# A helical binder on the helices of a Mobilicoccus anti-sigma factor antagonist

The target is an anti-sigma factor antagonist from the bacterium Mobilicoccus. The binder is a minibinder that lays two helices across a surface of mixed character: greasy patches, small polar side chains and several arginines. All structures and binding effects here come from computation, not from measurement.

Target sequence: MTDLSVTSEDLGPFTVVQATGDIDLVSAPVLRNSLESLFRQGRIRLVLDLRGVPFVDSTGLGILVGAQRAVAPHGGEVRLVCTAERVLRVFSITGLDQVFSVHTTPAEAAASAPPPPGGRGSA

Starting binder sequence: SRRRELRGILRYLARLRRTDLRNYRIARRRLRRNGNDRSDRETVQQLADFGRWLAARRREVRAELA

Backbone model:
């Protein structure tokens, strides 16, 4: 029996996916199936709100990588909302914080600007 | 020190890789039991992909440690 619940709602151009409970091998299909449904609907700009998730194992981390890989070729992206230090440390160790922008609220995540353009040639 | 930190990261990555492999095996068994269901196939694929992610991350950390 899984304790993970997943809901979603729109916030501007983003779909906010809120997960509550542990993400592990047993519960992970709840999250994966929700993300797959959104992908099939063409929703490729996602904010994954993990504030209700005190623990994520390798299965959950793999879902995050997979979601980014699914949307990136289509110009989409996944942004994370996370405040739990235990989970943030795992992102740092695995390097996921170099792939995902990590924010403290869904509103902040949805409002974040893309990186500024670098220098440009006069040509 | 930075070297001690990198070695700690490598130990953690090894633990994650063992868990990823264990979960992959469980997911493969589930896939066979459920008749090659699409959701199970995607779970197996994502665990395999994450294993490759971890391997790449491990190489990156080892290169910095060298």
């Amino acid at each position: 029996m899984t304790d993970l619940s997943v809901t979603s709602e729109d916030l501007g151009p983003f779909t906010v996916v809120q997960a509550t409970g542990d993400i592990d091998l047993v519960s992970a299909p709840v999250l994966r199936n929700s993300l797959e449904s959104l992908f099939r609907q063409g929703r490729i700009r996602l904010v994954l709100d993990l504030r209700g998730v005190p623990f994520v194992d390798s299965t959950g981390l793999g879902i995050l990588v997979g979601a980014q890989r699914a949307v990136a070729p289509h110009g989409g992206e996944v942004r994370l909302v996370c405040t739990a230090e235990r989970v943030l440390r795992v992102f740092s160790i695995t390097g996921l914080d170099q792939v995902f922008s990590v924010h403290t609220t869904p509103a902040e995540a949805a409002a974040s600007a893309p990186p500024p353009p670098g220098g440009r040639g006069s040509a | 020190s930075r070297r001690r930190e990198l070695r700690g990261i490598l130990r953690y990555l090894a633990r994650l890789r063992r868990t990823d492999l264990r979960n992959y095996r469980i997911a493969r068994r589930r896939l066979r039991r459920n008749g090659n269901d699409r959701s199970d196939r995607e779970t197996v694929q994502q665990l395999a992909d994450f294993g490759r992610w971890l391997a790449a991350r491990r190489r990156e950390v080892r290169a910095e440690l060298a």

On the target, the covered surface runs from L25, P29, R32 and E36 through D57, S58, T59, L61, G62, I63, V65, G66 and R69 to R89 and the stretch S92 to V99. Helix 1 of the binder sets I9, Y12 and L13 against target I93, D20 against S58, and N23 and I26 against L25, with N23 also hydrogen bonding to D57, S58 and T59. Helix 2 brings E42 and Q46 to R32, L47 to T59, F50 to the S58–V65 patch, and W53 and R57 to the S92–V99 stretch. This binder is the first template. Each candidate is compared with the current template and replaces it only if it is predicted to be better.

## 1. After Q46D, does the binder bind the target more or less avidly?

Apparently neither; predicted binding looks unchanged, and the template stays as it was. Q46, on helix 2, hydrogen bonds to target R32 and lies against R32 and I63. D46 forms a salt bridge with R32 instead and rests on G62 and I63. Probably one favorable polar partner for the arginine has simply replaced another.

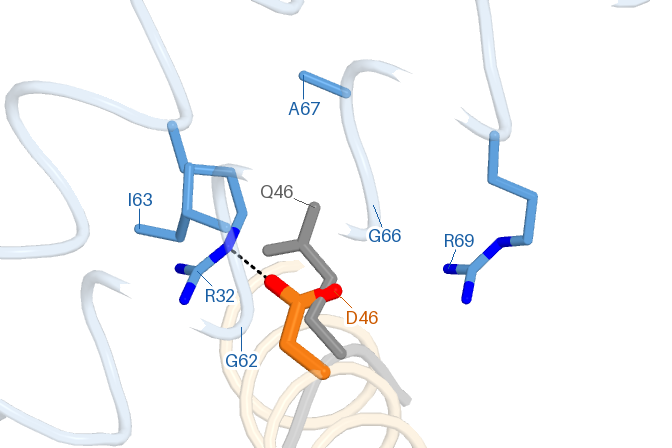
Close-up of Q46D, old side chain gray and new one orange, with target residues including R32, G62 and I63 in blue. Each close-up shows one of several predicted models, with close polar atoms joined by dashes; some don't hold up in repeat predictions, and the text doesn't count them.

## 2. If T19S, E42D, Q46N and R57S were made together, would binding to the target suffer?

Yes, predicted binding would suffer badly, so the template is kept. In the template, E42 has a salt bridge with target R32, Q46 hydrogen bonds to R32, and the side chain of R57 hydrogen bonds to the backbone of S92 and I93 while covering T94 and G95. T19 only grazes S58. The model finds no reliable placement for the candidate, so its contacts can't be read. All four mutations shorten or trim a side chain, and lost reach is a plausible cause, though no single mutation can be blamed.

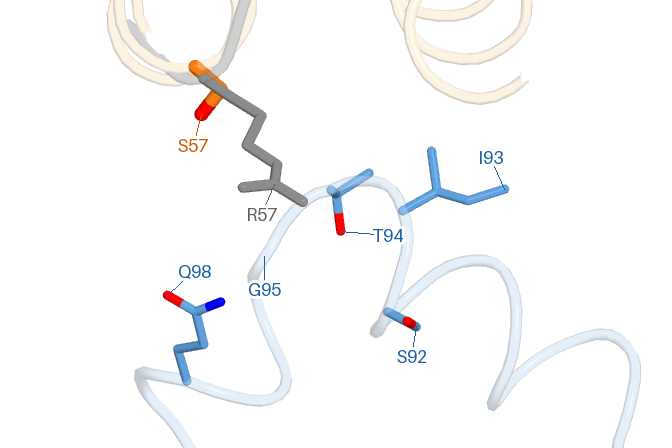
Close-up of R57S, the variant laid onto the earlier design's pose, with target residues including S92, I93, T94 and G95.

## 3. Is the Q46K variant predicted to be the better binder here?

No, it is predicted to be far worse, and the template is unchanged. Q46 is the helix 2 residue that hydrogen bonds to target R32 and lies on I63. With lysine there, the complex is no longer placed with confidence. The likely reason is charge: lysine brings a positive group towards the positive R32, where neutral glutamine and negative aspartate are both accepted.

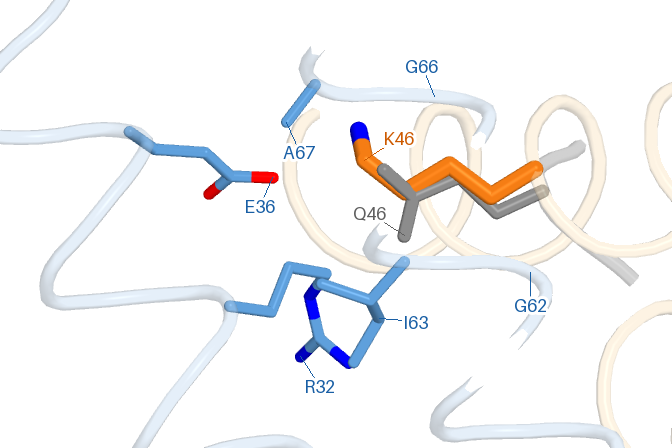
Close-up of Q46K, with target residues including R32, E36, G62 and I63.

## 4. After L16Q, how well does this binder bind?

Probably much less well than before, so L16 stays in the template. L16 sits on helix 1 and makes only slight contact with target S58, L61 and T94. Q16 still grazes S58 and L61 but loses T94. Swapping a greasy side chain for a polar one may matter here, but such small changes in contact don't explain so large a predicted loss.

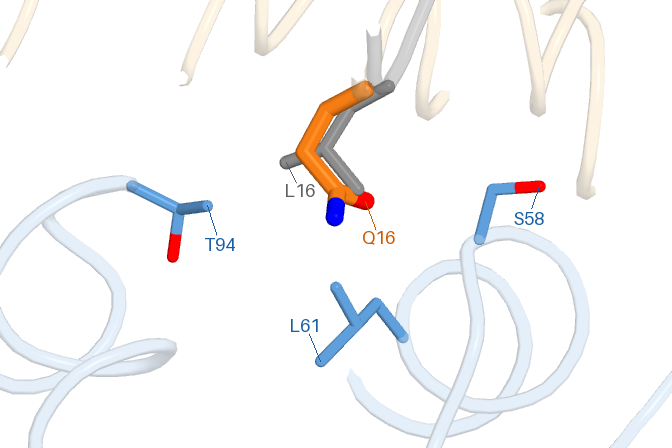
Close-up of L16Q, with target residues S58, L61 and T94.

## 5. I'd welcome your opinion on whether Y12F, L13T, Q46M and F50V, made together, push the affinity of the binder up or down.

Neither direction, it seems from the prediction, and the template remains. On helix 1, F12 keeps Y12's contacts with target V90 and I93, while T13 has a weaker touch on I93 than L13 had. On helix 2, M46 gives up the hydrogen bond to R32 but covers T59, G62 and I63, and V50 keeps S58 and L61 while losing G62 and V65. L47 loses T59, and the unchanged D49 gains a salt bridge with R69. Gains and losses may roughly cancel; the group doesn't show what each mutation does alone.

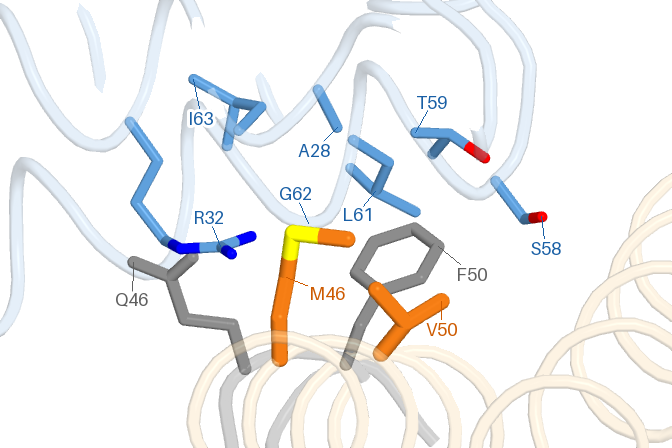
Close-up of Q46M and F50V, with target residues including R32, S58, T59, L61 and I63.

## 6. Would E42Y, Q46W, D49Q and F50Y together strengthen how the binder grips the target?

No, they are predicted to weaken the grip severely, and none is carried forward. All four lie on helix 2. E42 and Q46 both engage target R32, D49 lightly touches R69, and F50 fills the patch formed by S58, L61, G62 and V65. The candidate has no trustworthy pose, so its new contacts are unknown. Three larger side chains arriving together may crowd the helix, but the group can't say which one does the harm.

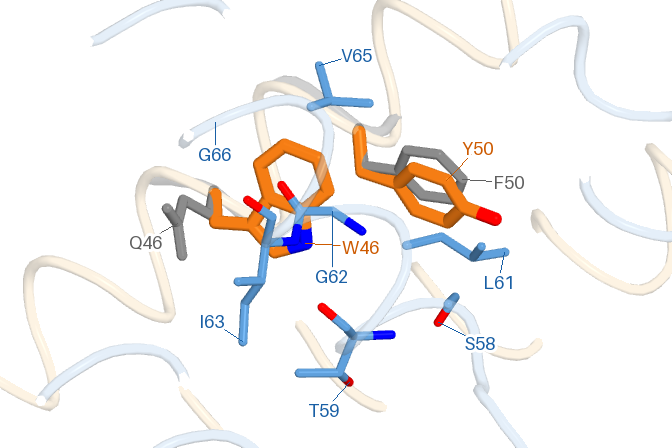
Close-up of Q46W and F50Y, the variant laid onto the earlier design's pose, with target residues including S58, L61, G62, I63 and V65.

## 7. After E42M, does the binder bind the target more or less avidly?

More avidly, the prediction suggests, and M42 enters the template. E42, on helix 2, pairs with target R32 in a salt bridge but also sits near the negative E36. M42 gives up the salt bridge and still lies against R32. One reading is that losing the like charge near E36, while keeping contact with the long arginine side chain, outweighs the lost pairing.

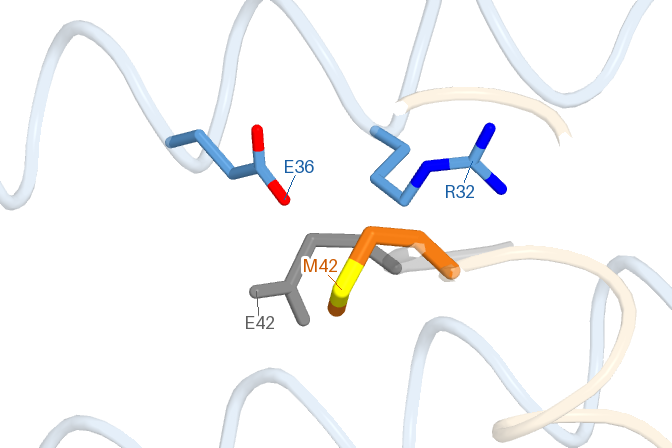
Close-up of E42M, with target residues R32 and E36.

## 8. If E60Q were made, would binding to the target suffer?

No, predicted binding would hold steady, and the template keeps E60. This residue lies towards the far end of helix 2 and has no steady contact with the target. Q60 only skims target Q98. A position so little involved in the interface probably has little to lose.

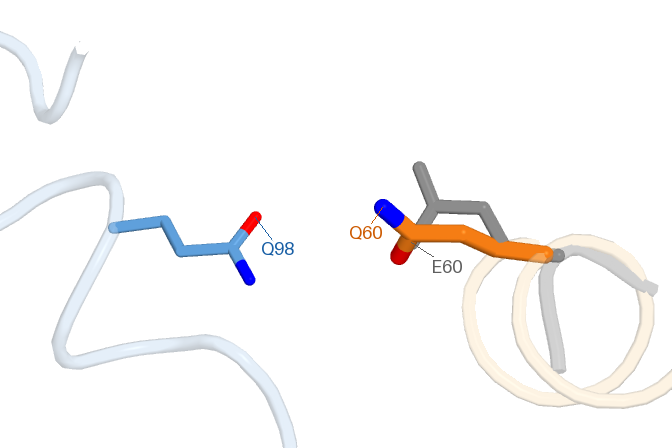
Close-up of E60Q, with target residue Q98.

## 9. Is the F50M variant predicted to be the better binder here?

No, it is predicted to be comparable, so F50 stays in the template. On helix 2, F50 covers target S58, L61, G62 and V65; M50 keeps S58 and L61. Nearby, D20 gains a hydrogen bond to S58 and Q46 now reaches G62. Methionine, also greasy and flexible, seems an adequate stand-in for the aromatic ring.

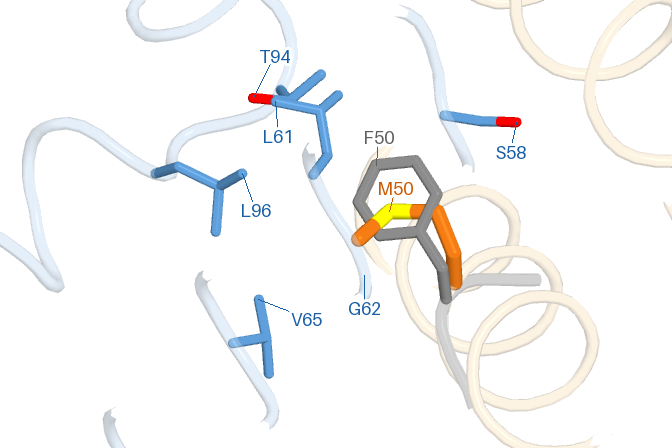
Close-up of F50M, with target residues including S58, L61, G62 and V65.

## 10. After D20F, I26M, R30K and S39P together, how well does this binder bind?

Probably far less well than before, and the template is untouched. On helix 1, D20 lies on target S58, while I26 and R30 cover L25. On helix 2, S39 hydrogen bonds to R32 through both its backbone and its side chain. The mutated complex can't be placed reliably. Proline has no polar side chain to replace serine's hydrogen bond, which may contribute, but the four mutations can't be separated.

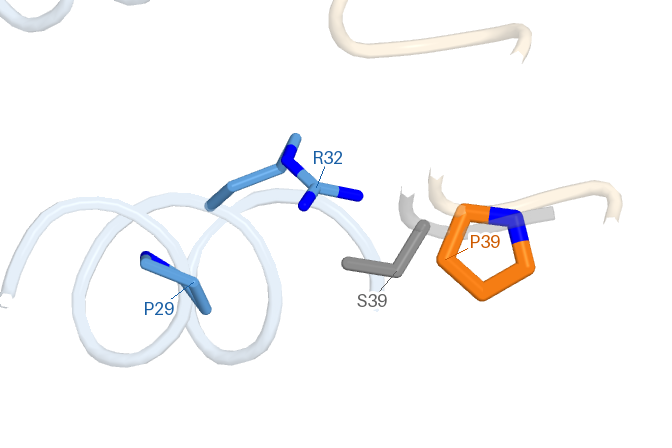
Close-up of S39P, with target residues P29 and R32.

## 11. I'd welcome your opinion on whether D49Q pushes the affinity of the binder up or down.

Neither direction, by this prediction, and D49 remains in the template. D49, on helix 2, forms a salt bridge with target R69. Q49 swaps that for a hydrogen bond to R69 and adds contact with V65 and R69. An uncharged polar partner with more contact appears to make up for the lost charge pairing.

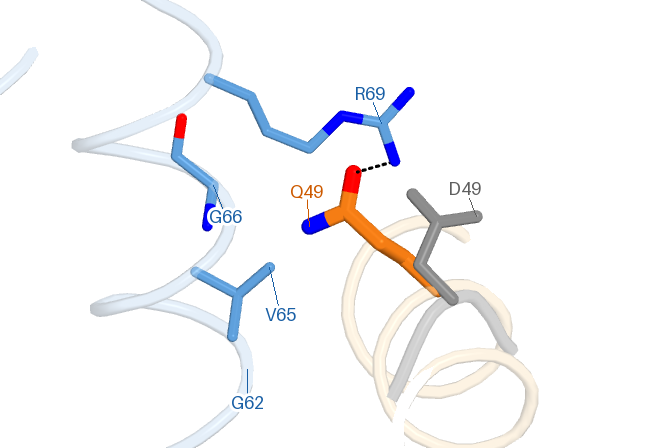
Close-up of D49Q, with target residues G62, V65, G66 and R69.

## 12. Would N23R strengthen how the binder grips the target?

No, it is predicted to weaken the grip greatly, so N23 is retained. N23, on helix 1, hydrogen bonds to target D57 and T59 and rests against L25. R23 gains a salt bridge with D57 but loses both T59 and L25. The longer, charged side chain probably gives up a compact set of contacts for a single strong one.

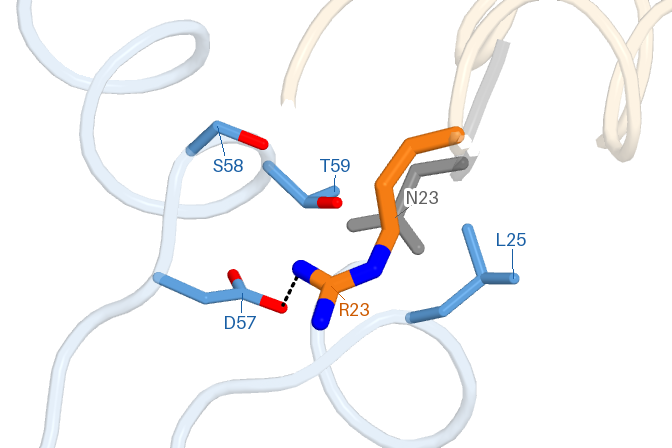
Close-up of N23R, with target residues L25, D57, S58 and T59.

## 13. After R30W, does the binder bind the target more or less avidly?

Much less avidly, the model predicts, and R30 stays in the template. R30 is on helix 1, where it lies against target L25. Tryptophan might be expected to suit a leucine, yet the complex loses its dependable pose. The bulky ring may not fit, but with no readable contacts the cause stays open.

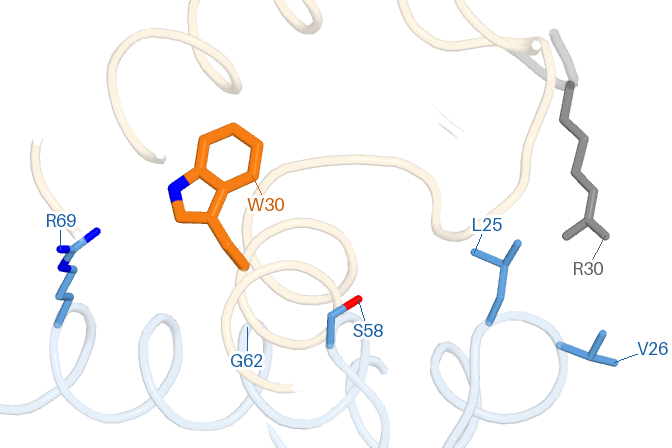
Close-up of R30W, the variant laid onto the earlier design's pose, with target residues including L25, V26 and S58.

## 14. If L16R, D20S, Q46R and D49E were made together, would binding to the target suffer?

Yes, predicted binding would suffer heavily, and the template holds. On helix 1, R16 makes only glancing contacts, including S58 and L61 of the target, and S20 touches S58 more lightly than D20 did. On helix 2, E49 keeps the salt bridge of D49 with R69, but R46 loses Q46's hold on R32 and I63 and lies on G62 and G66. L47 gains contact with S58. Another positive charge near R32 is a likely burden, though the other mutations may share the blame.

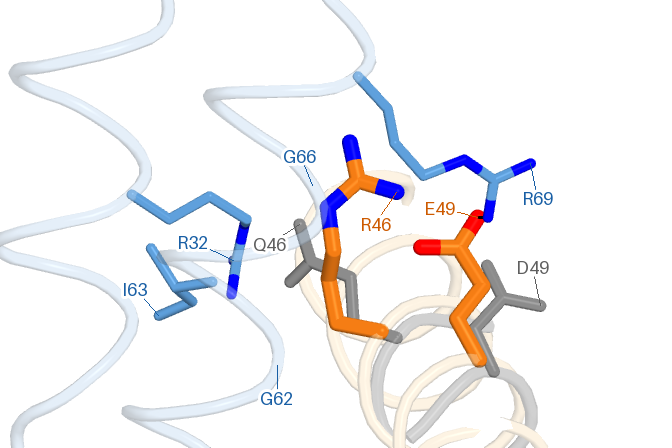
Close-up of Q46R and D49E, with target residues R32, G62, I63, G66 and R69.

## 15. Is the variant with R7H, S39Q, Q46D and D49G predicted to be the better binder here?

No, it is predicted to be comparable, so the template doesn't change. Position 7, on helix 1, has no steady target contact before or after. On helix 2, Q39 hydrogen bonds to target R32 and N33, replacing S39's bonds to R32, and D46 forms a salt bridge with R32. G49 drops the salt bridge with R69, leaving the binder's R52 near that like charge. The partners kept at R32 may offset the loss at R69.

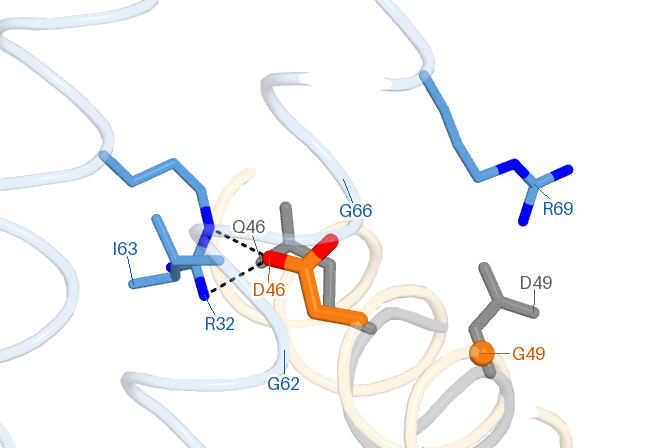
Close-up of Q46D and D49G, with target residues R32, G62, I63, G66 and R69.

## 16. After Y12Q, D20N, F50M and E64M together, how well does this binder bind?

Probably better than before, and all four mutations join M42 in the template. On helix 1, Q12 keeps target I93, loses V90 and gains a hydrogen bond to R89, while N20 adds a hydrogen bond to S58. On helix 2, M50 keeps S58 and L61, Q46 reaches G62, and L54 gains T94. Position 64 has no steady target contact either way. F50M alone was predicted to be neutral, so the gain probably comes from the other mutations or the combination. Which one matters isn't resolved.

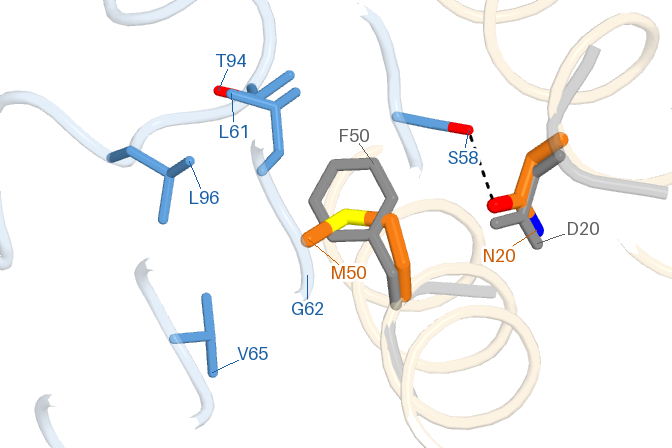
Close-up of F50M and D20N, with target residues including S58, L61, G62 and V65.

## 17. I'd welcome your opinion on whether S39T, Q46D, L47H and D49G, made together, push the affinity of the binder up or down.

Down, by this prediction, and the template stands. All four are on helix 2. T39 lies on target P29 but loses S39's hydrogen bonds to R32; D46 pairs with R32; H47 hydrogen bonds to T59; and G49 loses the salt bridge with R69. On helix 1, N20 loses its hydrogen bond to S58, and N23 loses L25 and D57. Q46D and D49G sat together in an earlier neutral candidate, so T39 or H47 may be responsible, but that remains a suspicion.

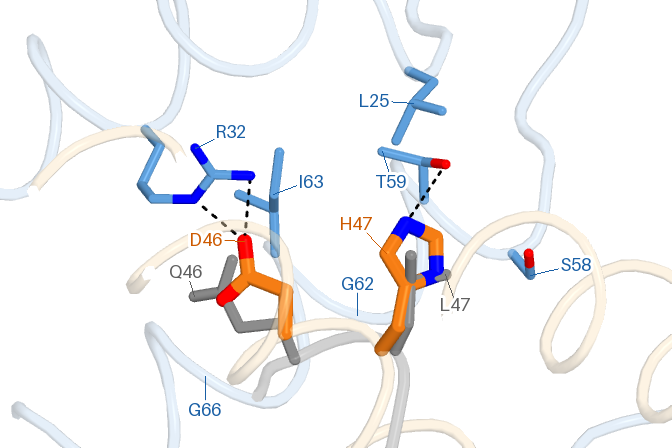
Close-up of Q46D and L47H, with target residues including R32, S58, T59, G62 and I63.

## 18. Would N23E, S39E, M50Y and W53L together strengthen how the binder grips the target?

No, they are predicted to weaken the grip, and the template is kept. On helix 1, E23 has no steady contact, where N23 held target L25, D57 and T59; a negative side chain is a poor match for D57. On helix 2, E39 forms a salt bridge with R32, Y50 covers S58, L61 and T94, and L53 loses W53's hydrogen bond to the T94 backbone and its contact with V99. N20 and I26 also lose their contacts with S58 and L25. The losses at position 23 are the clearest, but the group doesn't isolate them.

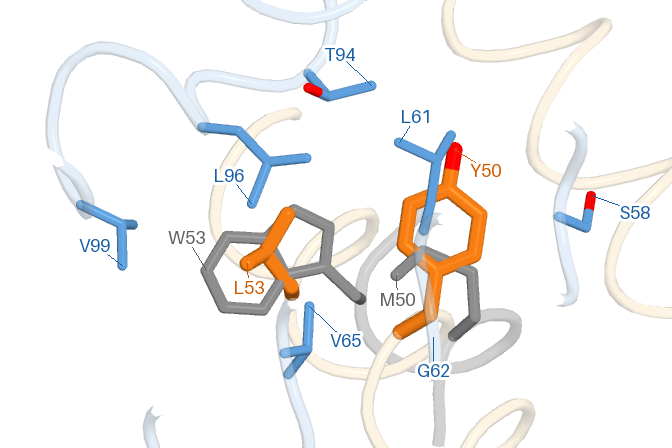
Close-up of M50Y and W53L, with target residues including S58, L61, T94, L96 and V99.

## What does this target want from a binder?

The best predicted design is the last template, which differs from the start by Y12Q, D20N, E42M, F50M and E64M.

Final binder sequence: SRRRELRGILRQLARLRRTNLRNYRIARRRLRRNGNDRSDRMTVQQLADMGRWLAARRREVRAMLA

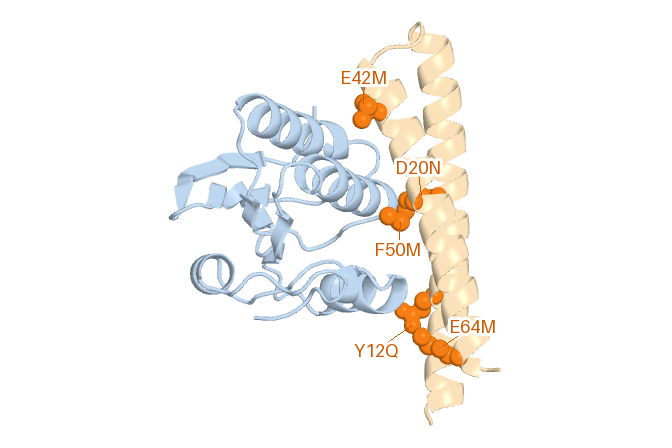
The whole final complex, target pale blue and binder pale orange, with the side chains that differ from the start as orange spheres.

The predictions favor a neutral or negative polar side chain at binder position 46, facing target R32. Glutamine and aspartate serve about equally, lysine is strongly disfavored, and arginine appeared only in a failing group. At 42, beside R32 and E36, methionine is preferred to glutamate.

On helix 1, N23 looks hard to replace: arginine costs a great deal despite its salt bridge with D57, and glutamate appears in a weaker group. L16 and R30 are also best kept, though their contacts don't explain why. Glutamine at 12 and asparagine at 20 belong to an improved group, so their separate value is unproven.

Position 50 wants a greasy side chain over S58 and L61. Phenylalanine and methionine are interchangeable on their own, while tyrosine has appeared only in losing groups. Position 49 is more forgiving, since glutamine replaces aspartate there without predicted cost. W53 and R57 hold the S92–V99 stretch, and the groups that changed them fared worse, which is a reason for caution rather than proof.

Above all, the predictions advise against adding positive charge beside R32, and against trading a compact set of contacts for one salt bridge.